The starting design is a 118-residue nanobody (VHH) modelled against a DUF2620 domain-containing protein from Bacillota.

Target sequence: MIRIVIGGQMGKDDIKKTLVKLIGDKEVDIFIKNDLDAAMAIKNGEADYYIGACETGAGGALAMATALLGSTHTVTVASPSKVLSEEEIAEEINGKGKVAFGFTINTKDTVLPILVKYLVK

Starting binder sequence: EVQLLESGGGEVQPGGSLRLSCAASGFTFSSYWMHWYRQAPGKQREWVSTIFPGGRTKYAESVKGRFTISRDNAKNTLYLQMSSLRAEDTAVYYCAREDDDEPDILVWGQGTLVTVKP

All structures and outcomes here are computed rather than measured, and real binding may differ. Residues are numbered sequentially along each chain, not by an antibody scheme.

The binder uses its three CDR loops and part of its framework. In CDR1, W33 lies against target I42, K43, L69, H73 and V99 and hydrogen-bonds to the K43 backbone. In CDR2, R56 forms a salt bridge with target D48, and K58 reaches the backbone of target G97 and K98. In CDR3, E98 hydrogen-bonds to target H73, P103 rests on target L68 and G70, and D104 hydrogen-bonds to target S71. From the framework, W47 covers target G95, K96 and G97, E61 pairs backbone to backbone with target N94, and K64 sits near the like-charged target K121. This design is the first baseline.

## Design 1: K58D

If K58D is introduced, predicted binding stays about the same. The CDR2 lysine hydrogen-bonds to the backbone of target G97 and K98 and leans on V99, whereas aspartate only grazes target Y49. Losing these contacts and reversing the charge makes little difference, which suggests that the lysine contributes little overall. The baseline is unchanged.

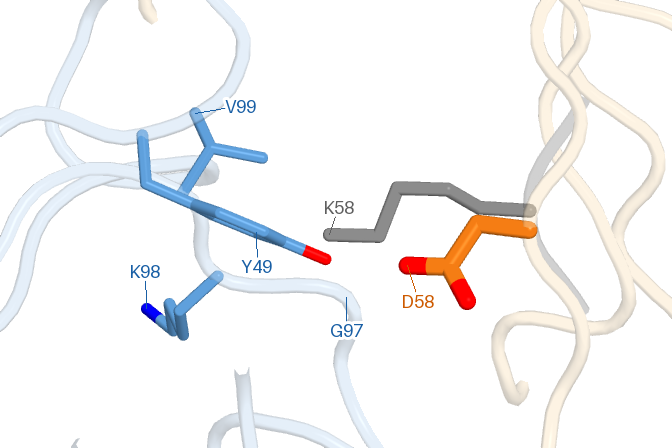
K58D, with the old side chain in gray, the new one in orange, and target Y49, G97, K98 and V99 in blue. Only one of the repeated predictions is pictured each time, with dashes for its possible hydrogen bonds; only those that persist from model to model count as bonds in the text.

## Design 2: D104H

The calculations indicate that D104H disfavors complex formation. The CDR3 aspartate hydrogen-bonds to both the backbone and side chain of S71, in a target loop. With histidine, the binder cannot be placed reliably, perhaps because the ring is too bulky to reproduce that geometry. The mutation is dropped.

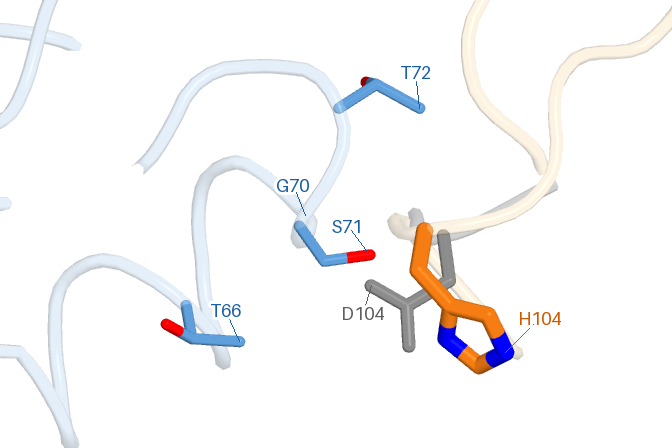
D104H beside target T66, G70, S71 and T72.

## Design 3: H35S/D104A

Compared with the baseline, the binder carrying H35S/D104A shows a loss of predicted affinity. In the baseline, H35 of CDR1 lightly touches target H73, and D104 bonds to target S71. Serine is shorter than histidine, and alanine has no side-chain hydrogen-bonding group. The modelled complex becomes uncertain, and either mutation could be responsible. Neither is kept.

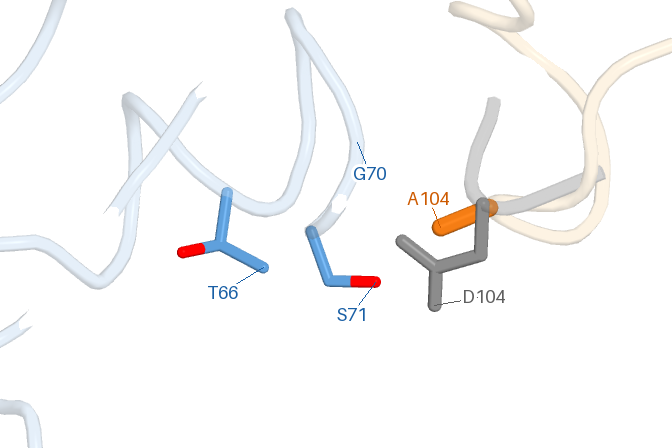
D104A beside target T66, G70 and S71.

## Design 4: P103F

If P103F is introduced, binding is expected to weaken. The CDR3 proline rests against target L68 and G70, while the phenylalanine variant has no dependable placement. Proline is compact and restricts its backbone, so a large aromatic replacement may crowd the site or loosen the loop. P103 stays.

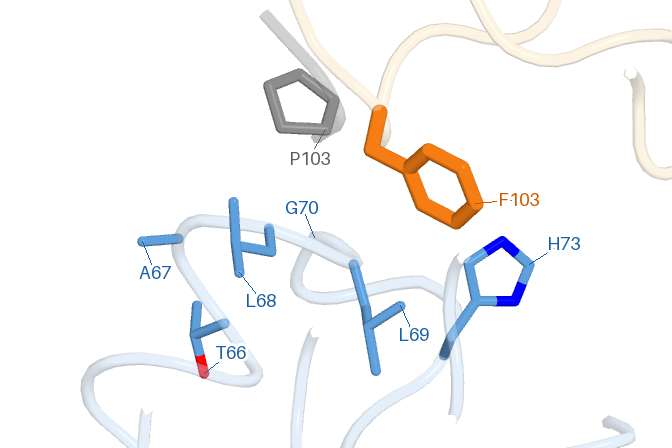
P103F with target A67, L68, L69, G70 and H73.

## Design 5: W33T/K58L

The calculations indicate that W33T/K58L makes complex formation less favorable. Threonine is much too small to cover the surface that W33 occupies around target I42, L69 and V99, and leucine cannot make the hydrogen bonds of binder K58. No clear binding mode emerges. Since position 58 tolerates aspartate, the tryptophan is the likelier loss, though this pair does not isolate it. Both mutations are dropped.

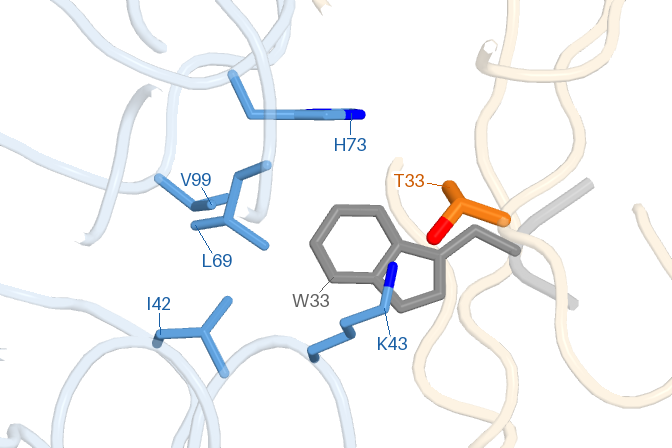
W33T with target I42, K43, L69, H73 and V99.

## Design 6: D104S

Relative to the baseline, the binder carrying D104S shows a large gain in predicted affinity. Serine keeps the hydrogen bonds to the backbone and side chain of target S71 and now also fits closely against that residue, while binder P103 loses its packing against target G70. A small, neutral hydroxyl group may suit this loop because it can approach without the cost of stripping water from a carboxylate. This design becomes the baseline.

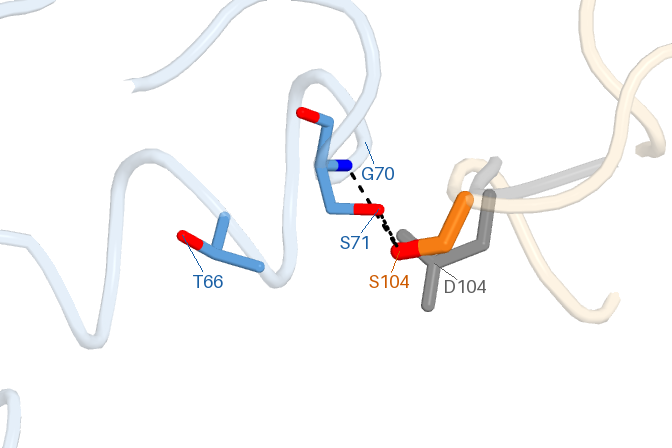
D104S beside target T66, G70 and S71.

## Design 7: R56N

If R56N is added, predicted binding is impaired. The CDR2 arginine lies along target D48 and forms a salt bridge with it, although it is also near the positive target R3. Asparagine makes just a hydrogen bond to D48, and binder K58 gains one to target Y49. These bonds and the relief from like charge apparently do not repay the lost ion pair and packing. R56 stays.

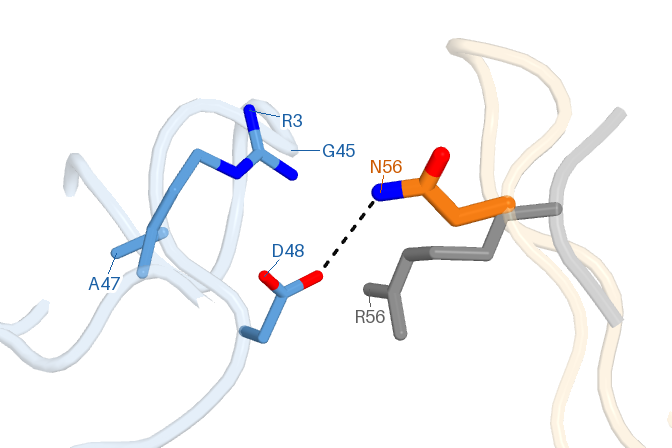
R56N with target R3, G45, A47 and D48.

## Design 8: R56F/S104T

According to the calculations, R56F/S104T strongly disfavors complex formation. Phenylalanine cannot form the salt bridge to target D48, and threonine adds a methyl group where serine fits against target S71. The binder's position becomes uncertain. Both mutations alter polar contacts, and their effects cannot be separated here. Neither is carried forward.

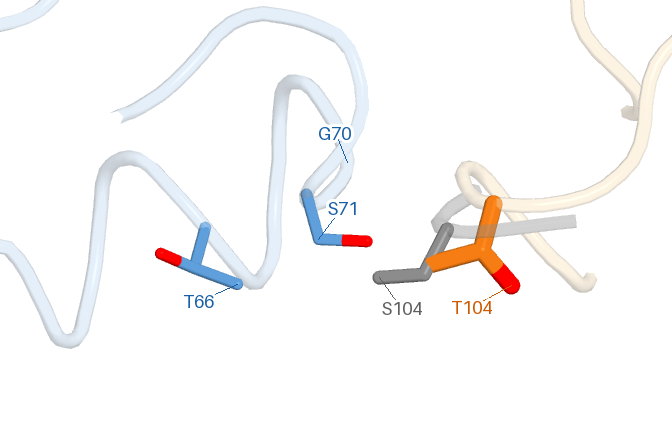
S104T beside target T66, G70 and S71.

## Design 9: Y59F/L106N

Compared with the baseline, the Y59F/L106N binder shows a large loss of predicted affinity. Y59 in CDR2 only brushes target N94, while L106 in CDR3 sits against target T72. The mutations remove a hydroxyl from the first and make the second polar, leaving no trustworthy model of the complex. Lost leucine packing is a plausible cause, but Y59F may contribute. The baseline stands.

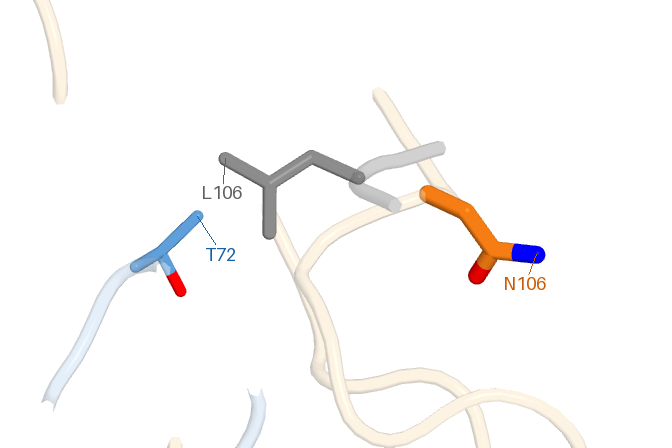
L106N beside target T72.

## Design 10: W33M/S104F

With W33M/S104F introduced, binding is expected to be much weaker. Methionine is hydrophobic but lacks the flat ring that W33 lays against target I42, K43, L69 and H73. Phenylalanine at 104 adds bulk and removes the hydroxyl next to target S71. The binder is not placed convincingly, and either change could explain that. Both are dropped.

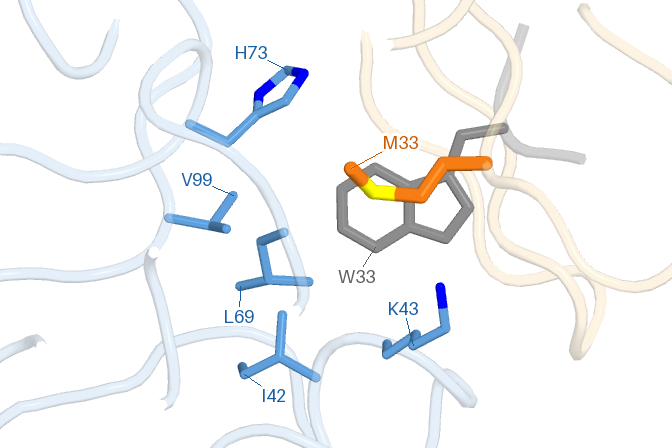
W33M with target I42, K43, L69, H73 and V99.

## Design 11: W33L

The calculations indicate that W33L alone strongly disfavors the complex. Tryptophan spans the target's helical residues I42, K43 and L69 along with loop residue H73, and with leucine no reliable arrangement is found. Hydrophobicity by itself therefore seems insufficient, and this patch probably needs the breadth and rigidity of the indole ring. W33 stays.

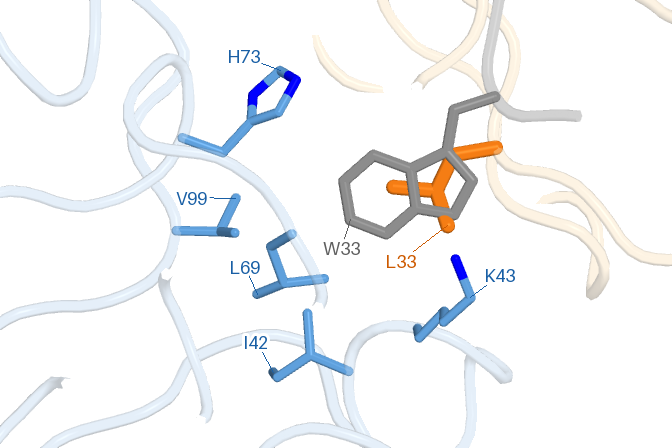
W33L with target I42, K43, L69, H73 and V99.

## Design 12: W33L/P103M

Against the baseline, the binder carrying W33L/P103M shows a steep fall in predicted affinity. P103 makes only glancing contact with target A67 through G70 and T72 in this baseline. A longer, flexible methionine there does not rescue the loss of W33, and the binding mode remains unresolved. Because W33L is already damaging alone, the effect of P103M is unknown. Neither is kept.

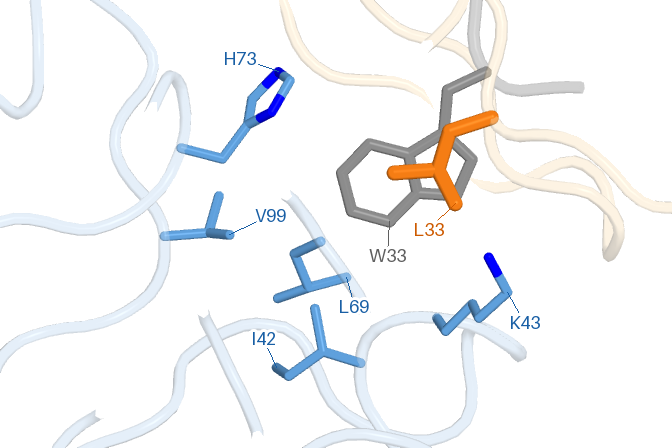
W33L amid target I42, K43, L69, H73 and V99.

## Design 13: Y59F/P103S

If Y59F/P103S is introduced, predicted binding is severely impaired. Both original residues meet the target only lightly, Y59 at N94 and P103 around L68, yet the variant cannot be positioned with confidence. The contacts do not explain so large an effect. Proline may help shape CDR3, or the tyrosine hydroxyl, also removed in design 9, may have a structural role. The baseline is unchanged.

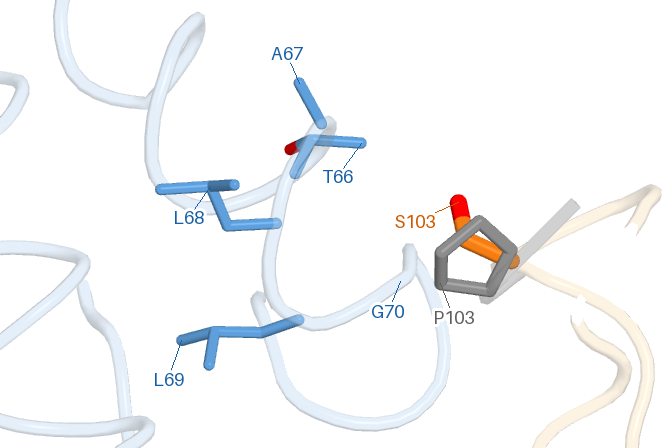
P103S with target T66, A67, L68, L69 and G70.

## Design 14: E98R/S104D

The calculations show E98R/S104D strongly disfavoring complex formation. Binder E98 hydrogen-bonds to target H73 and lies against it, and arginine is both longer and opposite in charge. No dependable complex results. S104D undoes the gain of design 6 at target S71 and could account for much of the loss, so the share due to E98R is unclear. Both are dropped.

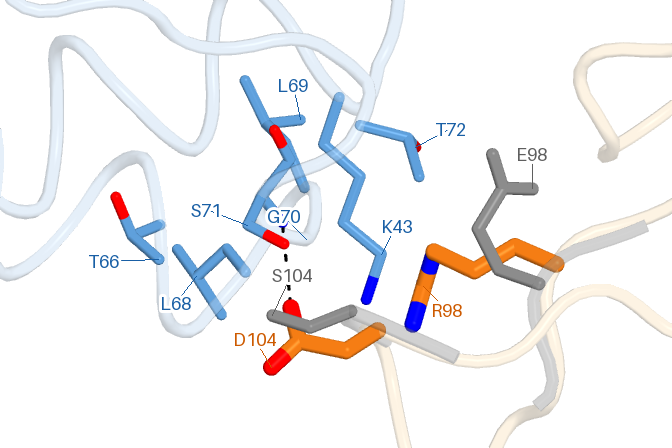
E98R and S104D with target K43, L68, L69, G70, S71 and T72.

## Design 15: W33H/E98N

Compared with the baseline, the W33H/E98N binder has far lower predicted affinity. W33 and E98 both contact target H73. Histidine keeps an aromatic ring at 33 but covers less surface, and asparagine at 98 is shorter and uncharged. The placement becomes uncertain, possibly through weaker contact around H73, though neither mutation is isolated. The baseline stands.

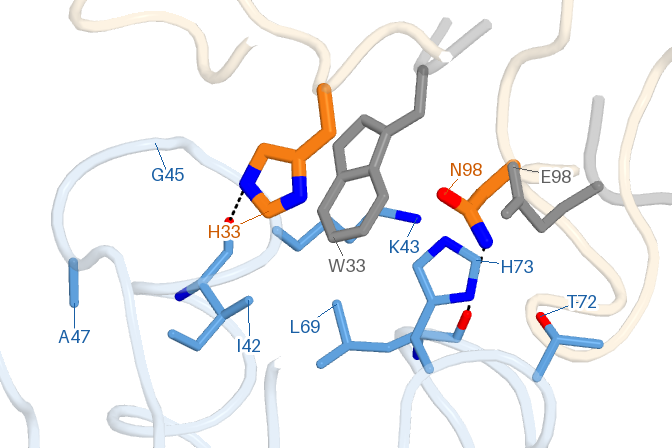
W33H and E98N with target I42, K43, L69, T72 and H73.

## Design 16: S104T

If S104T is introduced alone, binding is expected to weaken greatly. Threonine retains a hydroxyl like the one serine presents to target S71, yet it gives no well-defined complex. Its extra methyl group may crowd the target loop or turn the hydroxyl away. Together with the other variants at 104, this suggests a need for a small hydrogen-bonding side chain with no branch next to the backbone. S104 stays.

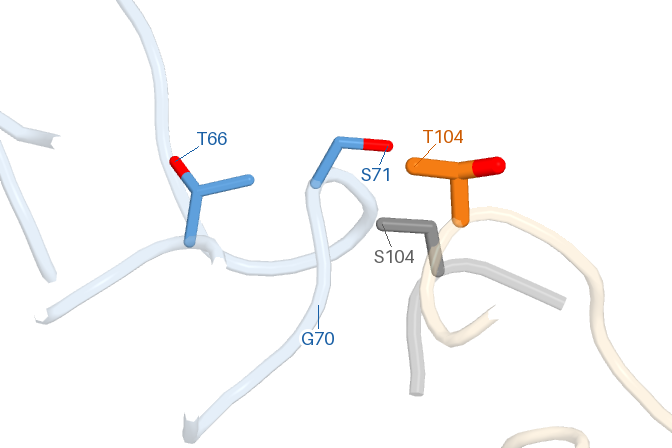
S104T next to target T66, G70 and S71.

## Design 17: H35S

The calculations indicate that H35S strongly disfavors the complex. Binder H35 only grazes target H73, so direct contact does not explain why the serine variant lacks a reliable placement. The histidine may instead support neighboring binder side chains. This result also means that the loss in design 3 cannot be assigned to D104A. H35 stays.

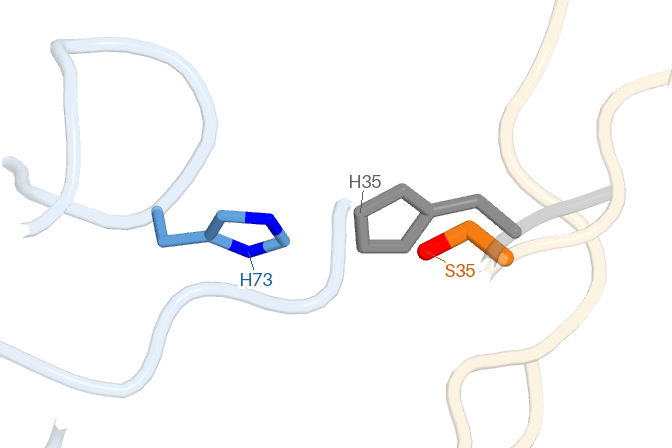
H35S beside target H73.

## Design 18: P53T/K58R

Relative to the baseline, the binder carrying P53T/K58R shows a gain in predicted affinity. Both positions are in CDR2. P53 has no steady target contact, and threonine just brushes target K43. K58 in this baseline only leans on target V99, whereas arginine rests on target G97 and hydrogen-bonds to the backbone of I93, G97 and K98.

Arginine's guanidinium group can donate hydrogen bonds in several directions, which suits backbone carbonyls where a target helix ends in a loop. That makes K58R a plausible source of the gain, but neither mutation is tested alone. Both enter the baseline.

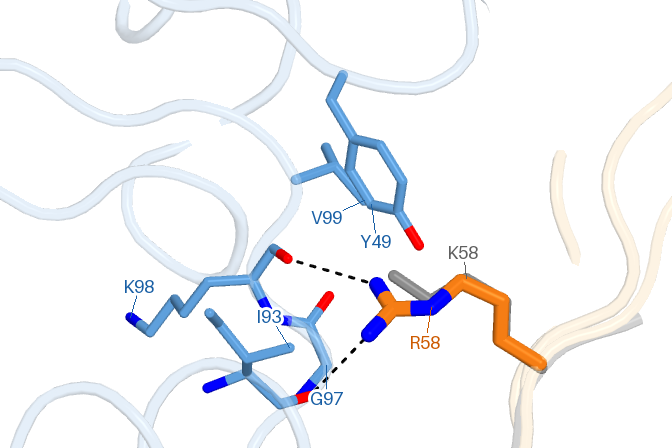
K58R with target Y49, I93, G97, K98 and V99.

## Design 19: E98N

If E98N is introduced, predicted binding is greatly impaired. The CDR3 glutamate lies against target H73 and hydrogen-bonds to it, and with asparagine the binder has no settled position. Asparagine can also form hydrogen bonds, so the contact probably depends on glutamate's reach, its negative charge, or both. E98 stays.

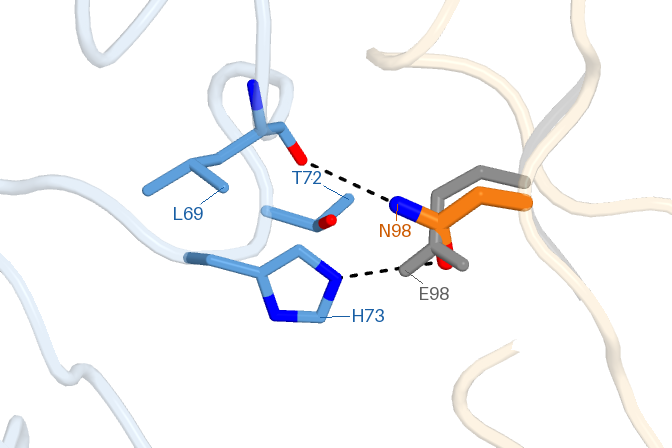
E98N with target L69, T72 and H73.

## Best design and target preferences

The best of the series is design 18, which carries P53T/K58R/D104S. It is predicted to bind far better than the starting design, and its interface is modelled with moderate confidence.

Final binder sequence: EVQLLESGGGEVQPGGSLRLSCAASGFTFSSYWMHWYRQAPGKQREWVSTIFTGGRTRYAESVKGRFTISRDNAKNTLYLQMSSLRAEDTAVYYCAREDDDEPSILVWGQGTLVTVKP

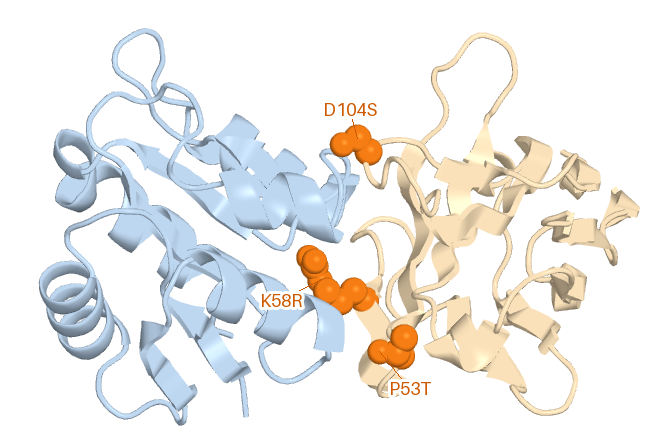
The whole final complex, with the target in pale blue, the binder in pale orange, and the side chains changed by P53T/K58R/D104S as orange spheres.

The predictions favor a broad aromatic side chain, tryptophan, at binder position 33 over target I42, K43, L69 and H73, with glutamate at 98 also engaging H73. They favor a small serine at 104 against target S71 and a positive arginine at 56 opposite target D48. Arginine at 58, favored together with threonine at 53, bonds to the target backbone at I93, G97 and K98. Binder W47 and E61 contact the same region but are untested, and L106 supplies nonpolar contact with target T72.

The predictions argue against shrinking W33, removing the charged side chains at 56 or 98, or enlarging S104, even by a methyl group. They also favor keeping binder H35 and P103, whose modest contacts understate the computed cost of replacing them.